Target, the tail terminator: MNLAAVMDEVGSKLEKVPGLRVRAYNADSVAPPAAIVLLPEEITYDETYARGSDSMTLIVDVLVGKASDRASRTTLAEYADGSGVKSIKRTVDNSDSNRYRSCDTVTVRKCEFPVASMGGIEYLMASFHVDITGPGA

Starting nanobody binder, numbered sequentially along the chain: QVQLVESGGGLVQPGGSLRLSCVDSRSSDLIKSRNWYRQAPGKERELVAALRSNGRTNYADSVKGRFTISRDNAKNTVYLQMRDLKPEDTAVYYCNLIYLSPFLENPWGQGTQVTVSS

A model of the two together, with the target as the first chain:
């Protein structure tokens, strides 16, 4: 499974979300709403006996907007919904209508809602745990 | 806001043992590592032990073989088991989290005093 190709393909799906910017991992300034695809903590190789299969969990961080802005809460809810045009899970999950070339399965399994603090200002975030499997080398 | 609460410090004789606890008010899978630091009077704060989310541990040379970092996921608590304590272990011990996300600030506890003296 090619890590860079998978991360790029997840990023390309996220770019289809209206109004959402997808940023490089090391961007110094970020204008919300913005998403970053983080490197995984680890890749597990050859998880299955029948065929070598790699697995990993990617984190997609979505910085939504300032906590003081009422629009931020509405937008956060739309990103976290399991359906809808802004749904991160719907946009990222692989399906017959949303296929991936770089891996076999993509499933958003969990969303957490941390509060970011940048320059003393609180921002709402949604952090998505994306489980991925793909062919071994 | 994530809040860290340390406990378990106190006065102990050389050769004794203590177990420090740090309770994270929120459970989160966004944490990359859970760390213990210490600061003795007149010295810089130093890393004592680190526990990464993948289970890997790291220790300062001065505490290897004597200190063990561990975690209880059910209680959202990280521990520092300190054995064979020495006077040079006297310090304020702080717990700290490092997050995976560049958007999240890495919180510090307020610290717990450990004093090792006869």
């Amino acid at each position: 499974m090619n890590l860079a190709a998978v991360m790029d393909e997840v990023g390309s799906k996220l770019e289809k979300v209206p109004g959402l910017r997808v940023r490089a991992y090391n961007a110094d300034s970020v204008a919300p709403p913005a998403a970053i695809v983080l490197l995984p903590e680890e890749i597990t190789y050859d998880e299955t006996y029948a065929r070598g299969s790699d697995s990993m969990t990617l984190i997609v961080d979505v910085l939504v907007g300032k906590a003081s802005d009422r629009a931020s809460r509405t937008t956060l809810a739309e990103y976290a919904d399991g359906s809808g045009v802004k749904s991160i899970k719907r946009t990222v999950d692989n399906s017959d209508s949303n296929r991936y070339r770089s891996c076999d399965t993509v499933t958003v399994r969990k969303c957490e809602f941390p509060v970011a603090s940048m320059g003393g200002i609180e921002y709402l975030m949604a952090s998505f745990h994306v489980d991925i499997t793909g062919p071994g080398a | 806001q994530v809040q860290l609460v340390e406990s378990g410090g106190g006065l102990v004789q050389p050769g004794g043992s203590l177990r420090l606890s740090c309770v994270d008010s929120r459970s989160s899978d966004l944490i990359k590592s859970r760390n213990w630091y210490r600061q003795a009077p007149g010295k810089e704060r130093e890393l004592v032990a680190a526990l990464r989310s993948n289970g890997r541990t790291n220790y300062a040379d001065s505490v290897k073989g004597r200190f063990t970092i561990s975690r209880d996921n059910a209680k959202n608590t990280v521990y520092l088991q300190m054995r064979d304590l020495k006077p040079e272990d006297t310090a304020v011990y702080y717990c700290n989290l490092i997050y995976l996300s560049p958007f999240l600030e890495n919180p510090w506890g307020q610290g717990t005093q450990v004093t090792v003296s006869s």

All structures and binding effects here come from computation, not measurement.

Does Glu105Leu in the binder's CDR3 push predicted affinity up or down?

Prediction: Neither direction, it seems. Glutamate and leucine both only graze target Ser117, which may be why the charge matters little. Binder Leu104 loses its contact with target Met125 at no evident cost. The starting design remains the reference, the best design so far, on which each round builds.

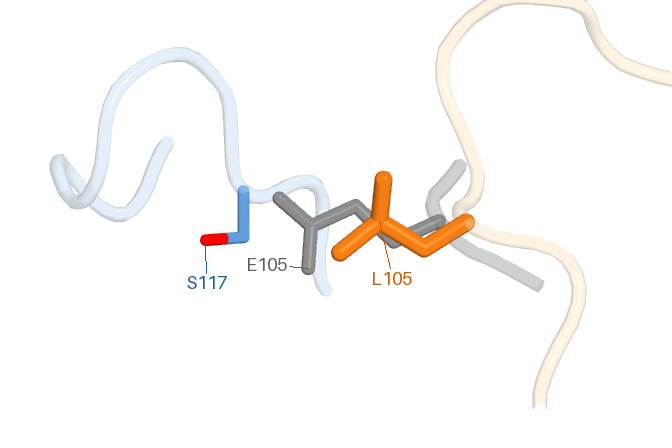
Glu105Leu beside target Ser117, with the old side chain in gray, the new one in orange and target residues in blue. The close-ups each come from a single predicted structure, whose polar contacts are dashed; the text goes by what most predictions agree on, which may be fewer bonds.

Is Leu30Asn in the binder's CDR1 expected to compromise recognition of the target?

Prediction: Yes, recognition is compromised. Leucine rests against target Glu112, Pro114 and Ser127, whereas the asparagine variant cannot be placed reliably. Asparagine is similar in size but polar, so this patch probably prefers a hydrophobic partner. Leucine stays.

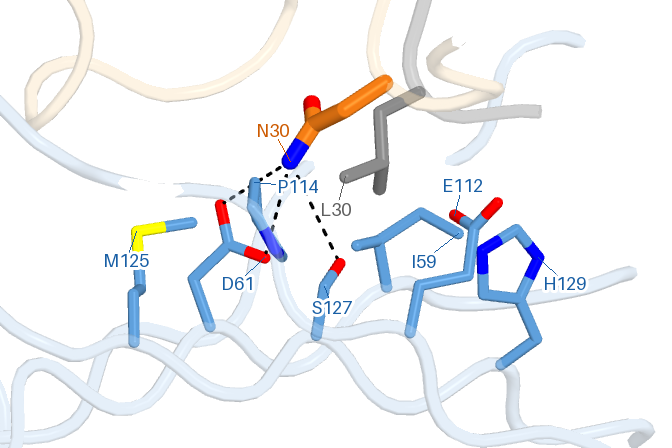
Leu30Asn with target Glu112, Pro114, Ser127 and their neighbors.

With Asp29Lys in the binder's CDR1, is modelled binding tightened or loosened?

Prediction: Loosened, by the look of it. Aspartate forms a salt bridge with target Lys110 and a backbone hydrogen bond to target Glu112. The variant yields no dependable structure, but lysine would presumably turn the attraction to Lys110 into repulsion. The mutation is dropped.

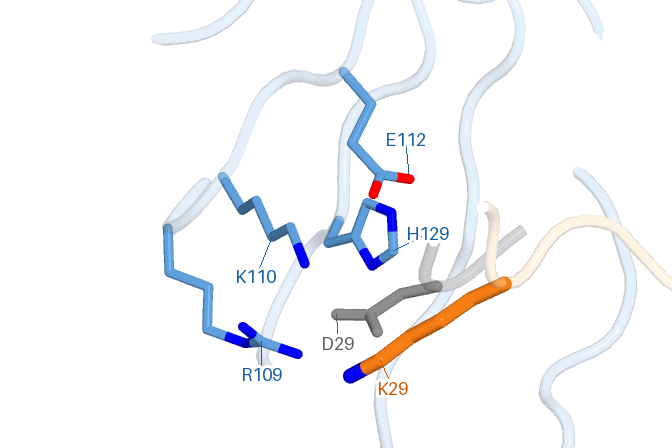
Asp29Lys with target Arg109, Lys110, Glu112 and His129.

Would Leu104Arg + Glu105Asp in CDR3 tighten or loosen the binder's predicted grip?

Prediction: Loosen it greatly. Binder Leu104 lies on target Pro114, Ala116 and Met125, while Glu105 just brushes target Ser117. The variant's placement is uncertain. Putting a charged arginine on that nonpolar patch is a plausible cause, though the two mutations are not tested separately. Neither is kept.

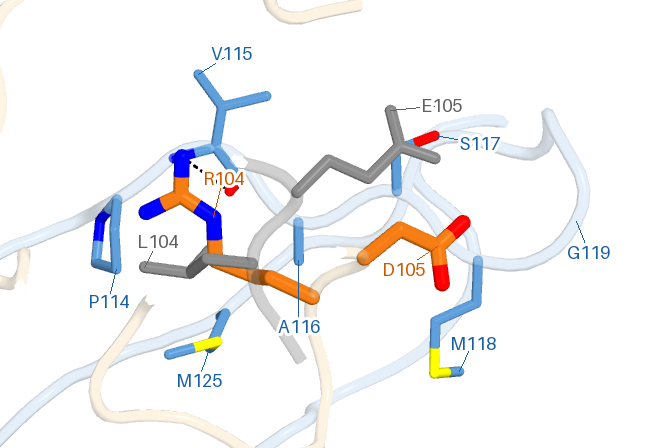
Leu104Arg + Glu105Asp near target Pro114, Ala116, Ser117 and Met125.

Which way does Leu30Arg + Leu104Ile move the binder's computed affinity, up or down?

Prediction: Far down. The original leucines, in CDR1 and CDR3, both meet target Pro114, and no trustworthy complex emerges once they are replaced. Arginine adds length and charge, a more drastic change than isoleucine's shifted branch, but this round alone cannot assign the blame. The reference stands.

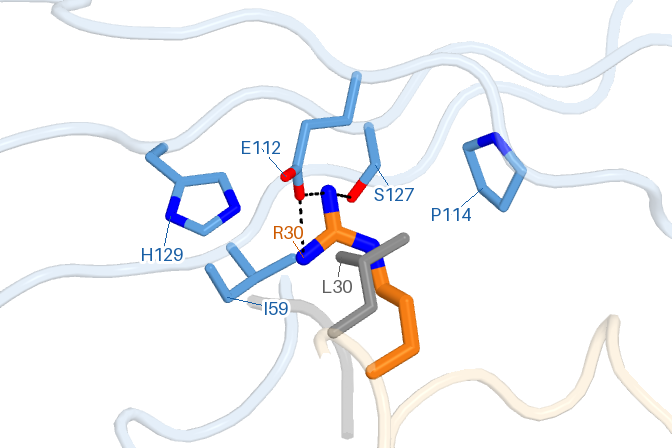
Leu30Arg with target Ile59, Glu112, Pro114, Ser127 and His129.

Does Phe103Tyr + Leu104Ile in the binder's CDR3 compromise predicted recognition?

Prediction: No, recognition improves. Tyrosine keeps the ring's contacts with target Ile36, Asp61, Leu63 and Met125, trades Val30 for Met118 in this model, and gains a backbone-to-backbone hydrogen bond with target Ser117. Isoleucine holds target Pro114 and Met125 but gives up Ala116, and binder Leu30 now reaches target Ile59.

The loop may seat better while staying aromatic and hydrophobic, though neither mutation can be credited alone. Both enter the reference. Isoleucine's acceptance here also points to arginine as the previous round's problem.

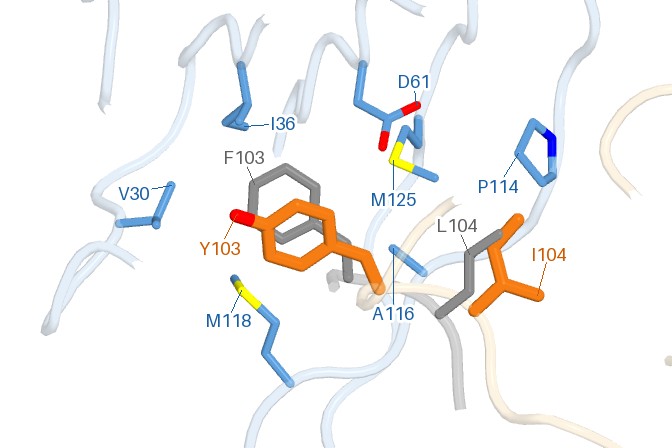
Phe103Tyr + Leu104Ile among target Val30, Ile36, Asp61, Pro114, Ala116, Met118 and Met125.

With Ser28Ala + Leu30Glu in the binder's CDR1, is binding expected to tighten or loosen?

Prediction: It appears to loosen sharply. In the reference, both positions hydrogen-bond to target Glu112, and Leu30 also nestles against target Ile59, Pro114 and Ser127. The variant has no reliable placement. Alanine lacks serine's hydroxyl and glutamate could repel Glu112, so either may contribute. Both are discarded.

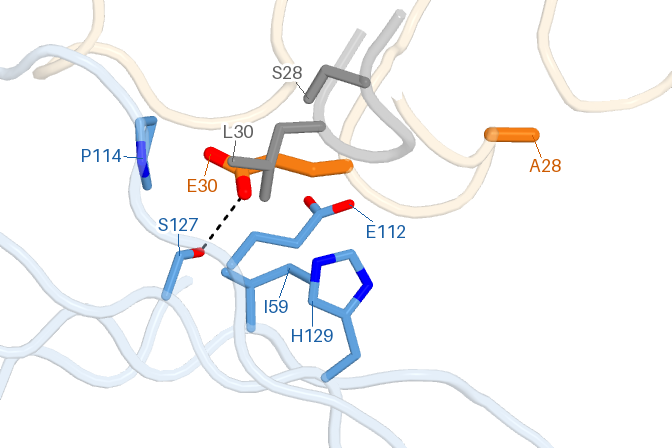
Ser28Ala + Leu30Glu near target Ile59, Glu112, Pro114 and Ser127.

Would Lys32Arg in CDR1 tighten or loosen the binder's modelled grip?

Prediction: Neither, likely. Lysine leans on target Glu41, and arginine keeps that contact while adding a salt bridge. Both are positive, so lysine may already supply much of the attraction. The reference retains Lys32.

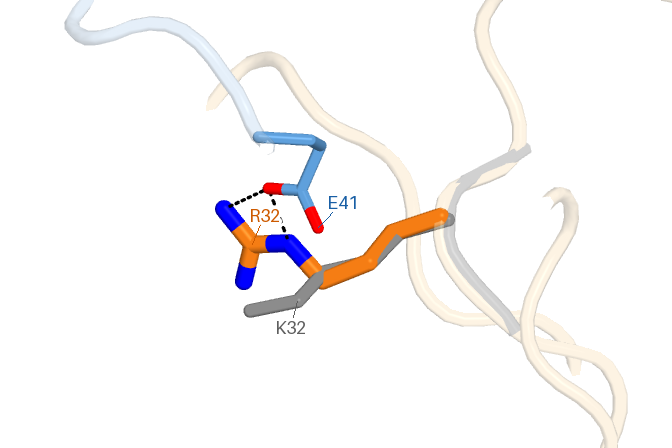
Lys32Arg beside target Glu41.

Would you expect Asp29Thr + Leu30Arg to push the binder's affinity up or down?

Prediction: Down, by a wide margin. Threonine cannot reproduce the salt bridge to target Lys110, and arginine brings a charge to where leucine meets target Ile59 and Pro114. These explanations rest on the old contacts, since the new arrangement is unresolved. The pair is set aside.

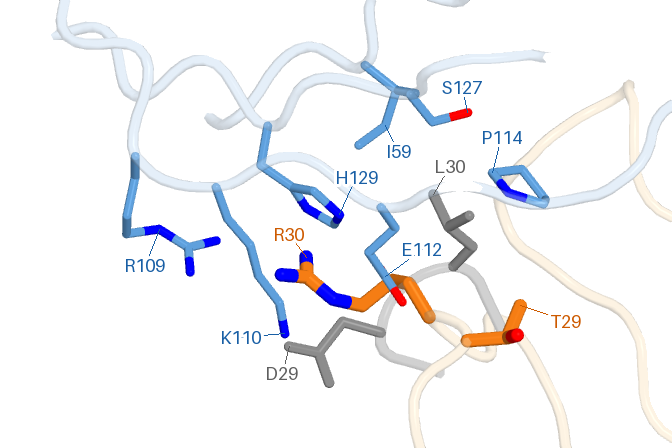
Asp29Thr + Leu30Arg laid onto the earlier design's pose, near target Ile59, Lys110, Glu112 and Pro114.

Does Leu30Ala + Ser53Ala compromise the binder's computed recognition of the target?

Prediction: Yes, severely. Binder Ser53, in CDR2, only skims target Glu41 in the reference, whereas Leu30 is closely engaged. No convincing complex results. Alanine is probably too short to fill leucine's place between target Ile59 and Pro114, although a cost from Ser53Ala cannot be excluded. Neither carries forward.

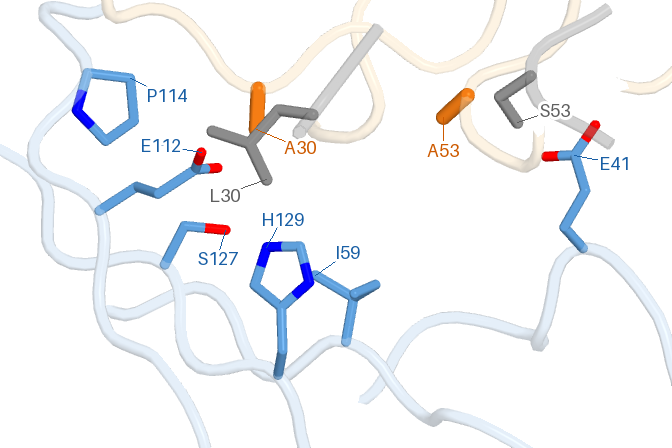
Leu30Ala + Ser53Ala near target Glu41, Ile59, Glu112 and Pro114.

With Pro102Tyr + Glu105Tyr in the binder's CDR3, is predicted binding tightened or loosened?

Prediction: Much loosened, it seems. Proline sits against target Leu38, while its replacement contacts target Tyr25 and hydrogen-bonds to target Asp28. Binder Glu105 rests on target Ser117 in this reference, but Tyr105 finds no lasting partner. The new contacts apparently fail to repay the lost ones, and the loop may also miss proline's rigidity. The reference is unchanged.

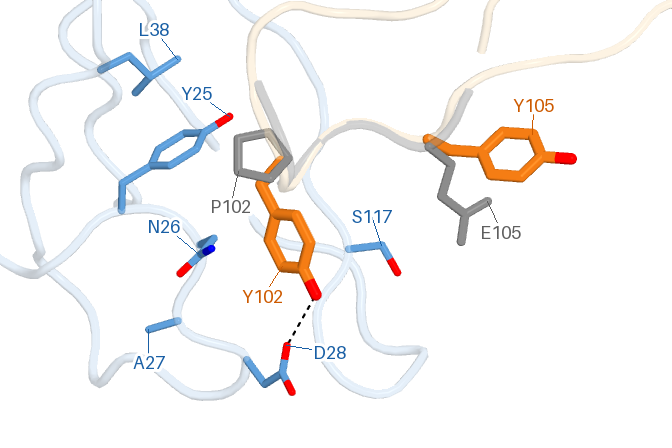
Pro102Tyr + Glu105Tyr near target Tyr25, Asp28, Leu38 and Ser117.

Would Ser101Ala in CDR3 tighten or loosen the binder's expected grip?

Prediction: Loosen it greatly. Serine hydrogen-bonds to target Asp61, whereas alanine hardly reaches that residue or target Tyr25. Elsewhere, binder Pro102 leaves target Leu38, and hydrogen bonds vanish from binder Leu30 to target Glu112 and from binder Asn54 to target Glu42. Binder Asp29 gains contact with target His129, and binder Tyr103 a hydrogen bond to Asp61, without making up the loss. The serine hydroxyl plausibly helps position the wider interface, and it stays.

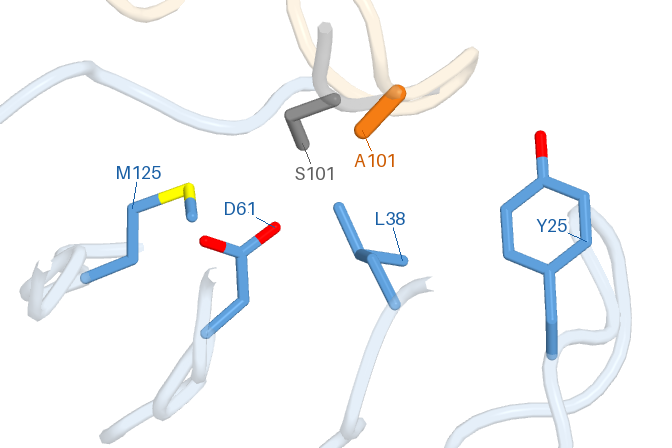
Ser101Ala with target Tyr25, Leu38, Asp61 and Met125.

Does Asp29Glu + Leu30Ala send the binder's modelled affinity up or down?

Prediction: Steeply down. The variant cannot be positioned with confidence. Glutamate preserves the charge facing target Lys110 but lengthens the reach, while alanine removes most of the side chain that meets target Ile59 and Pro114. Leu30Ala has now appeared in two poor pairs, which makes it the suspect without isolating it. Both mutations are dropped.

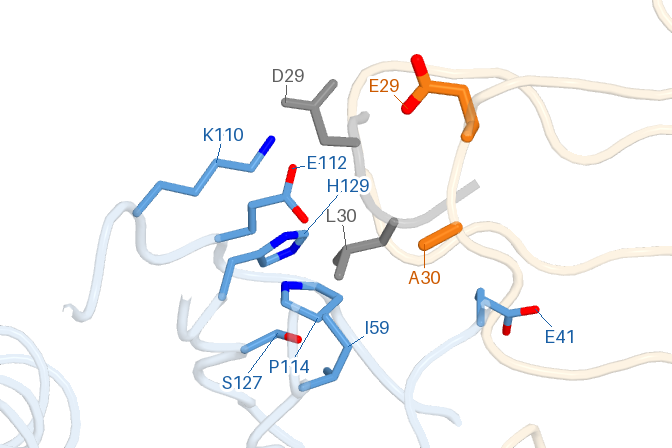
Asp29Glu + Leu30Ala near target Ile59, Lys110, Glu112 and Pro114.

Is Leu100Lys in the binder's CDR3 predicted to compromise recognition?

Prediction: No, recognition improves. Leucine touches target Glu41 and Ile59, and lysine keeps only Glu41, so the contacts alone do not explain the gain. A positive charge may suit this acidic neighborhood, although no salt bridge appears. Lys100 joins Tyr103 and Ile104 in the reference.

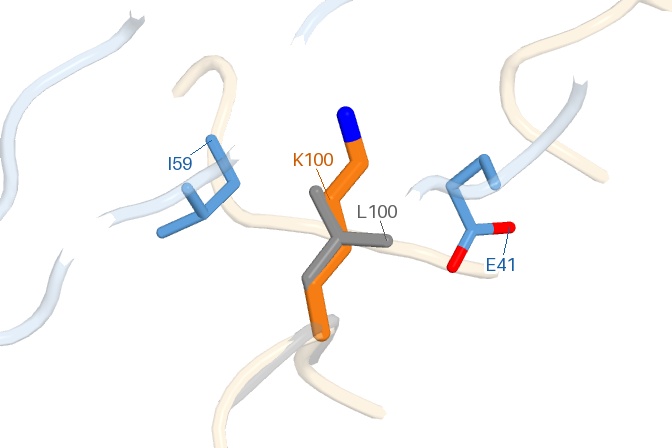
Leu100Lys with target Glu41 and Ile59.

With Asp29Ser in the binder, is computed binding tightened or loosened?

Prediction: Loosened, by the look of it. Serine preserves the backbone hydrogen bond to target Glu112, but the salt bridge with target Lys110 becomes an ordinary hydrogen bond. The charge pair seems worth having even though aspartate sits close to the similarly negative Glu112. Asp29 is retained.

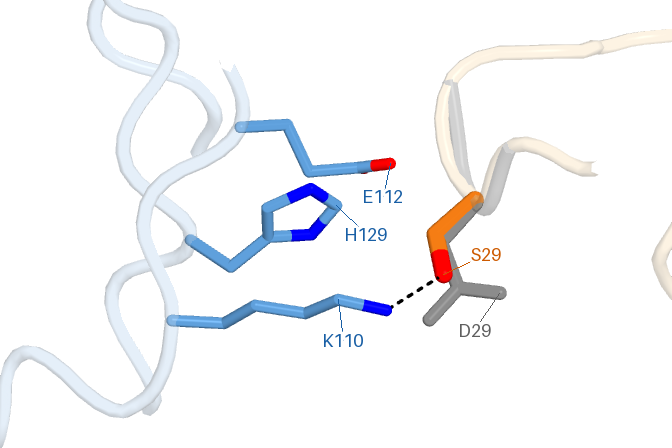
Asp29Ser with target Lys110, Glu112 and His129.

Would Leu30Asp tighten or loosen the binder's predicted hold on the target?

Prediction: Loosen it drastically. Leucine now fits against target Ile59, Glu112, Pro114, Ser127 and His129, while the aspartate variant finds no credible fit. A short acidic side chain probably sacrifices hydrophobic contact and repels Glu112 as well. The reference keeps leucine.

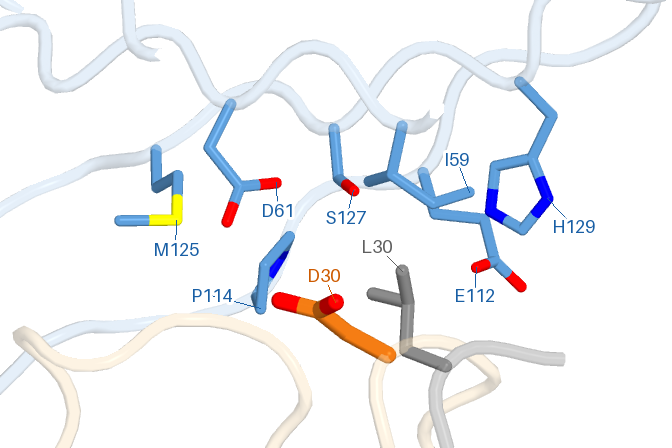
Leu30Asp near target Ile59, Glu112, Pro114, Ser127 and His129.

In your view, does Lys100His move the binder's predicted affinity up or down?

Prediction: Down. Both side chains lie against target Glu41, so the contacts do not distinguish them. Histidine is mostly uncharged at neutral pH, and lysine's advantage over both it and leucine is consistent with a preference for positive charge. Lysine remains.

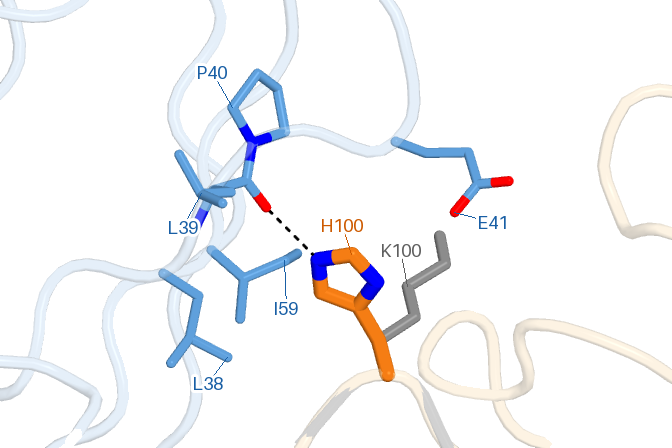
Lys100His near target Leu38, Glu41 and Ile59.

Does Asp29Leu + Tyr103Arg compromise the binder's modelled recognition of the target?

Prediction: Yes, badly. Leucine cannot form the salt bridge with target Lys110. Arginine replaces a ring that, in this reference, lies among target Val30, Ile36, Asp61, Leu63, Met118 and Met125, a mostly nonpolar surface. Either change could be responsible, and there is no reliable structure to consult. Neither is adopted.

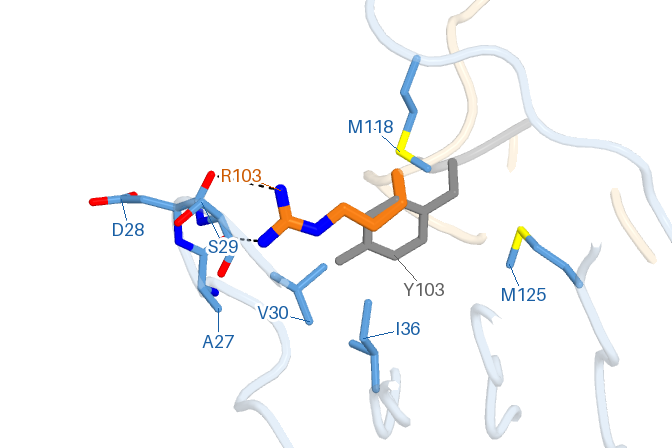
Tyr103Arg near target Val30, Ile36, Met118 and Met125.

The best design overall carries Leu100Lys + Phe103Tyr + Leu104Ile: QVQLVESGGGLVQPGGSLRLSCVDSRSSDLIKSRNWYRQAPGKERELVAALRSNGRTNYADSVKGRFTISRDNAKNTVYLQMRDLKPEDTAVYYCNLIYKSPYIENPWGQGTQVTVSS

It is predicted to bind far better than the starting nanobody, with moderate confidence in the modelled interface.

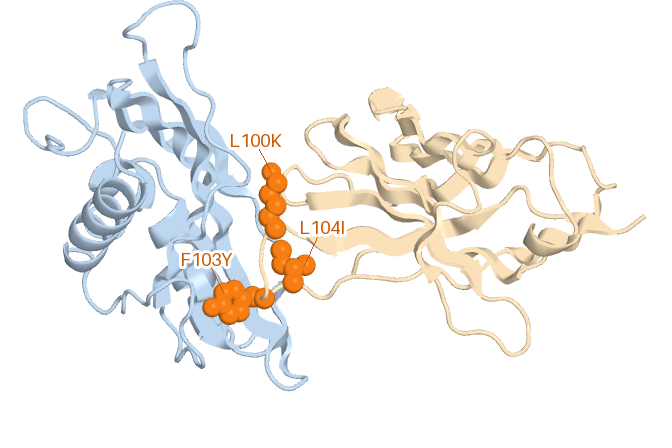
The whole final complex, with the target in pale blue, the binder in pale orange and the side chains of Leu100Lys + Phe103Tyr + Leu104Ile as orange spheres.

The predictions favor a binder that engages this target through CDR1 and CDR3. In CDR1, they favor aspartate at 29, paired with target Lys110, and hydrophobic leucine at 30, on the patch around target Ile59 and Pro114. Binder Ser28 adds a hydrogen bond to target Glu112, and either lysine or arginine serves at 32.

In CDR3, they favor lysine at 100 beside target Glu41, serine at 101 for its hydrogen bond to target Asp61, and probably proline at 102 against target Leu38. An aromatic ring at 103 and a branched hydrophobic side chain at 104, best seen as tyrosine with isoleucine, cover the nonpolar surface around target Met125. Binder position 105 looks more forgiving, at least toward leucine in the starting design.

The predictions argue against polar or charged residues at binder position 30, losing the negative charge at 29, and removing the hydroxyl at 101. On the weaker evidence of paired mutations, they also discourage alanine at 30, tyrosines at 102 and 105 together, and arginine at 103 or 104.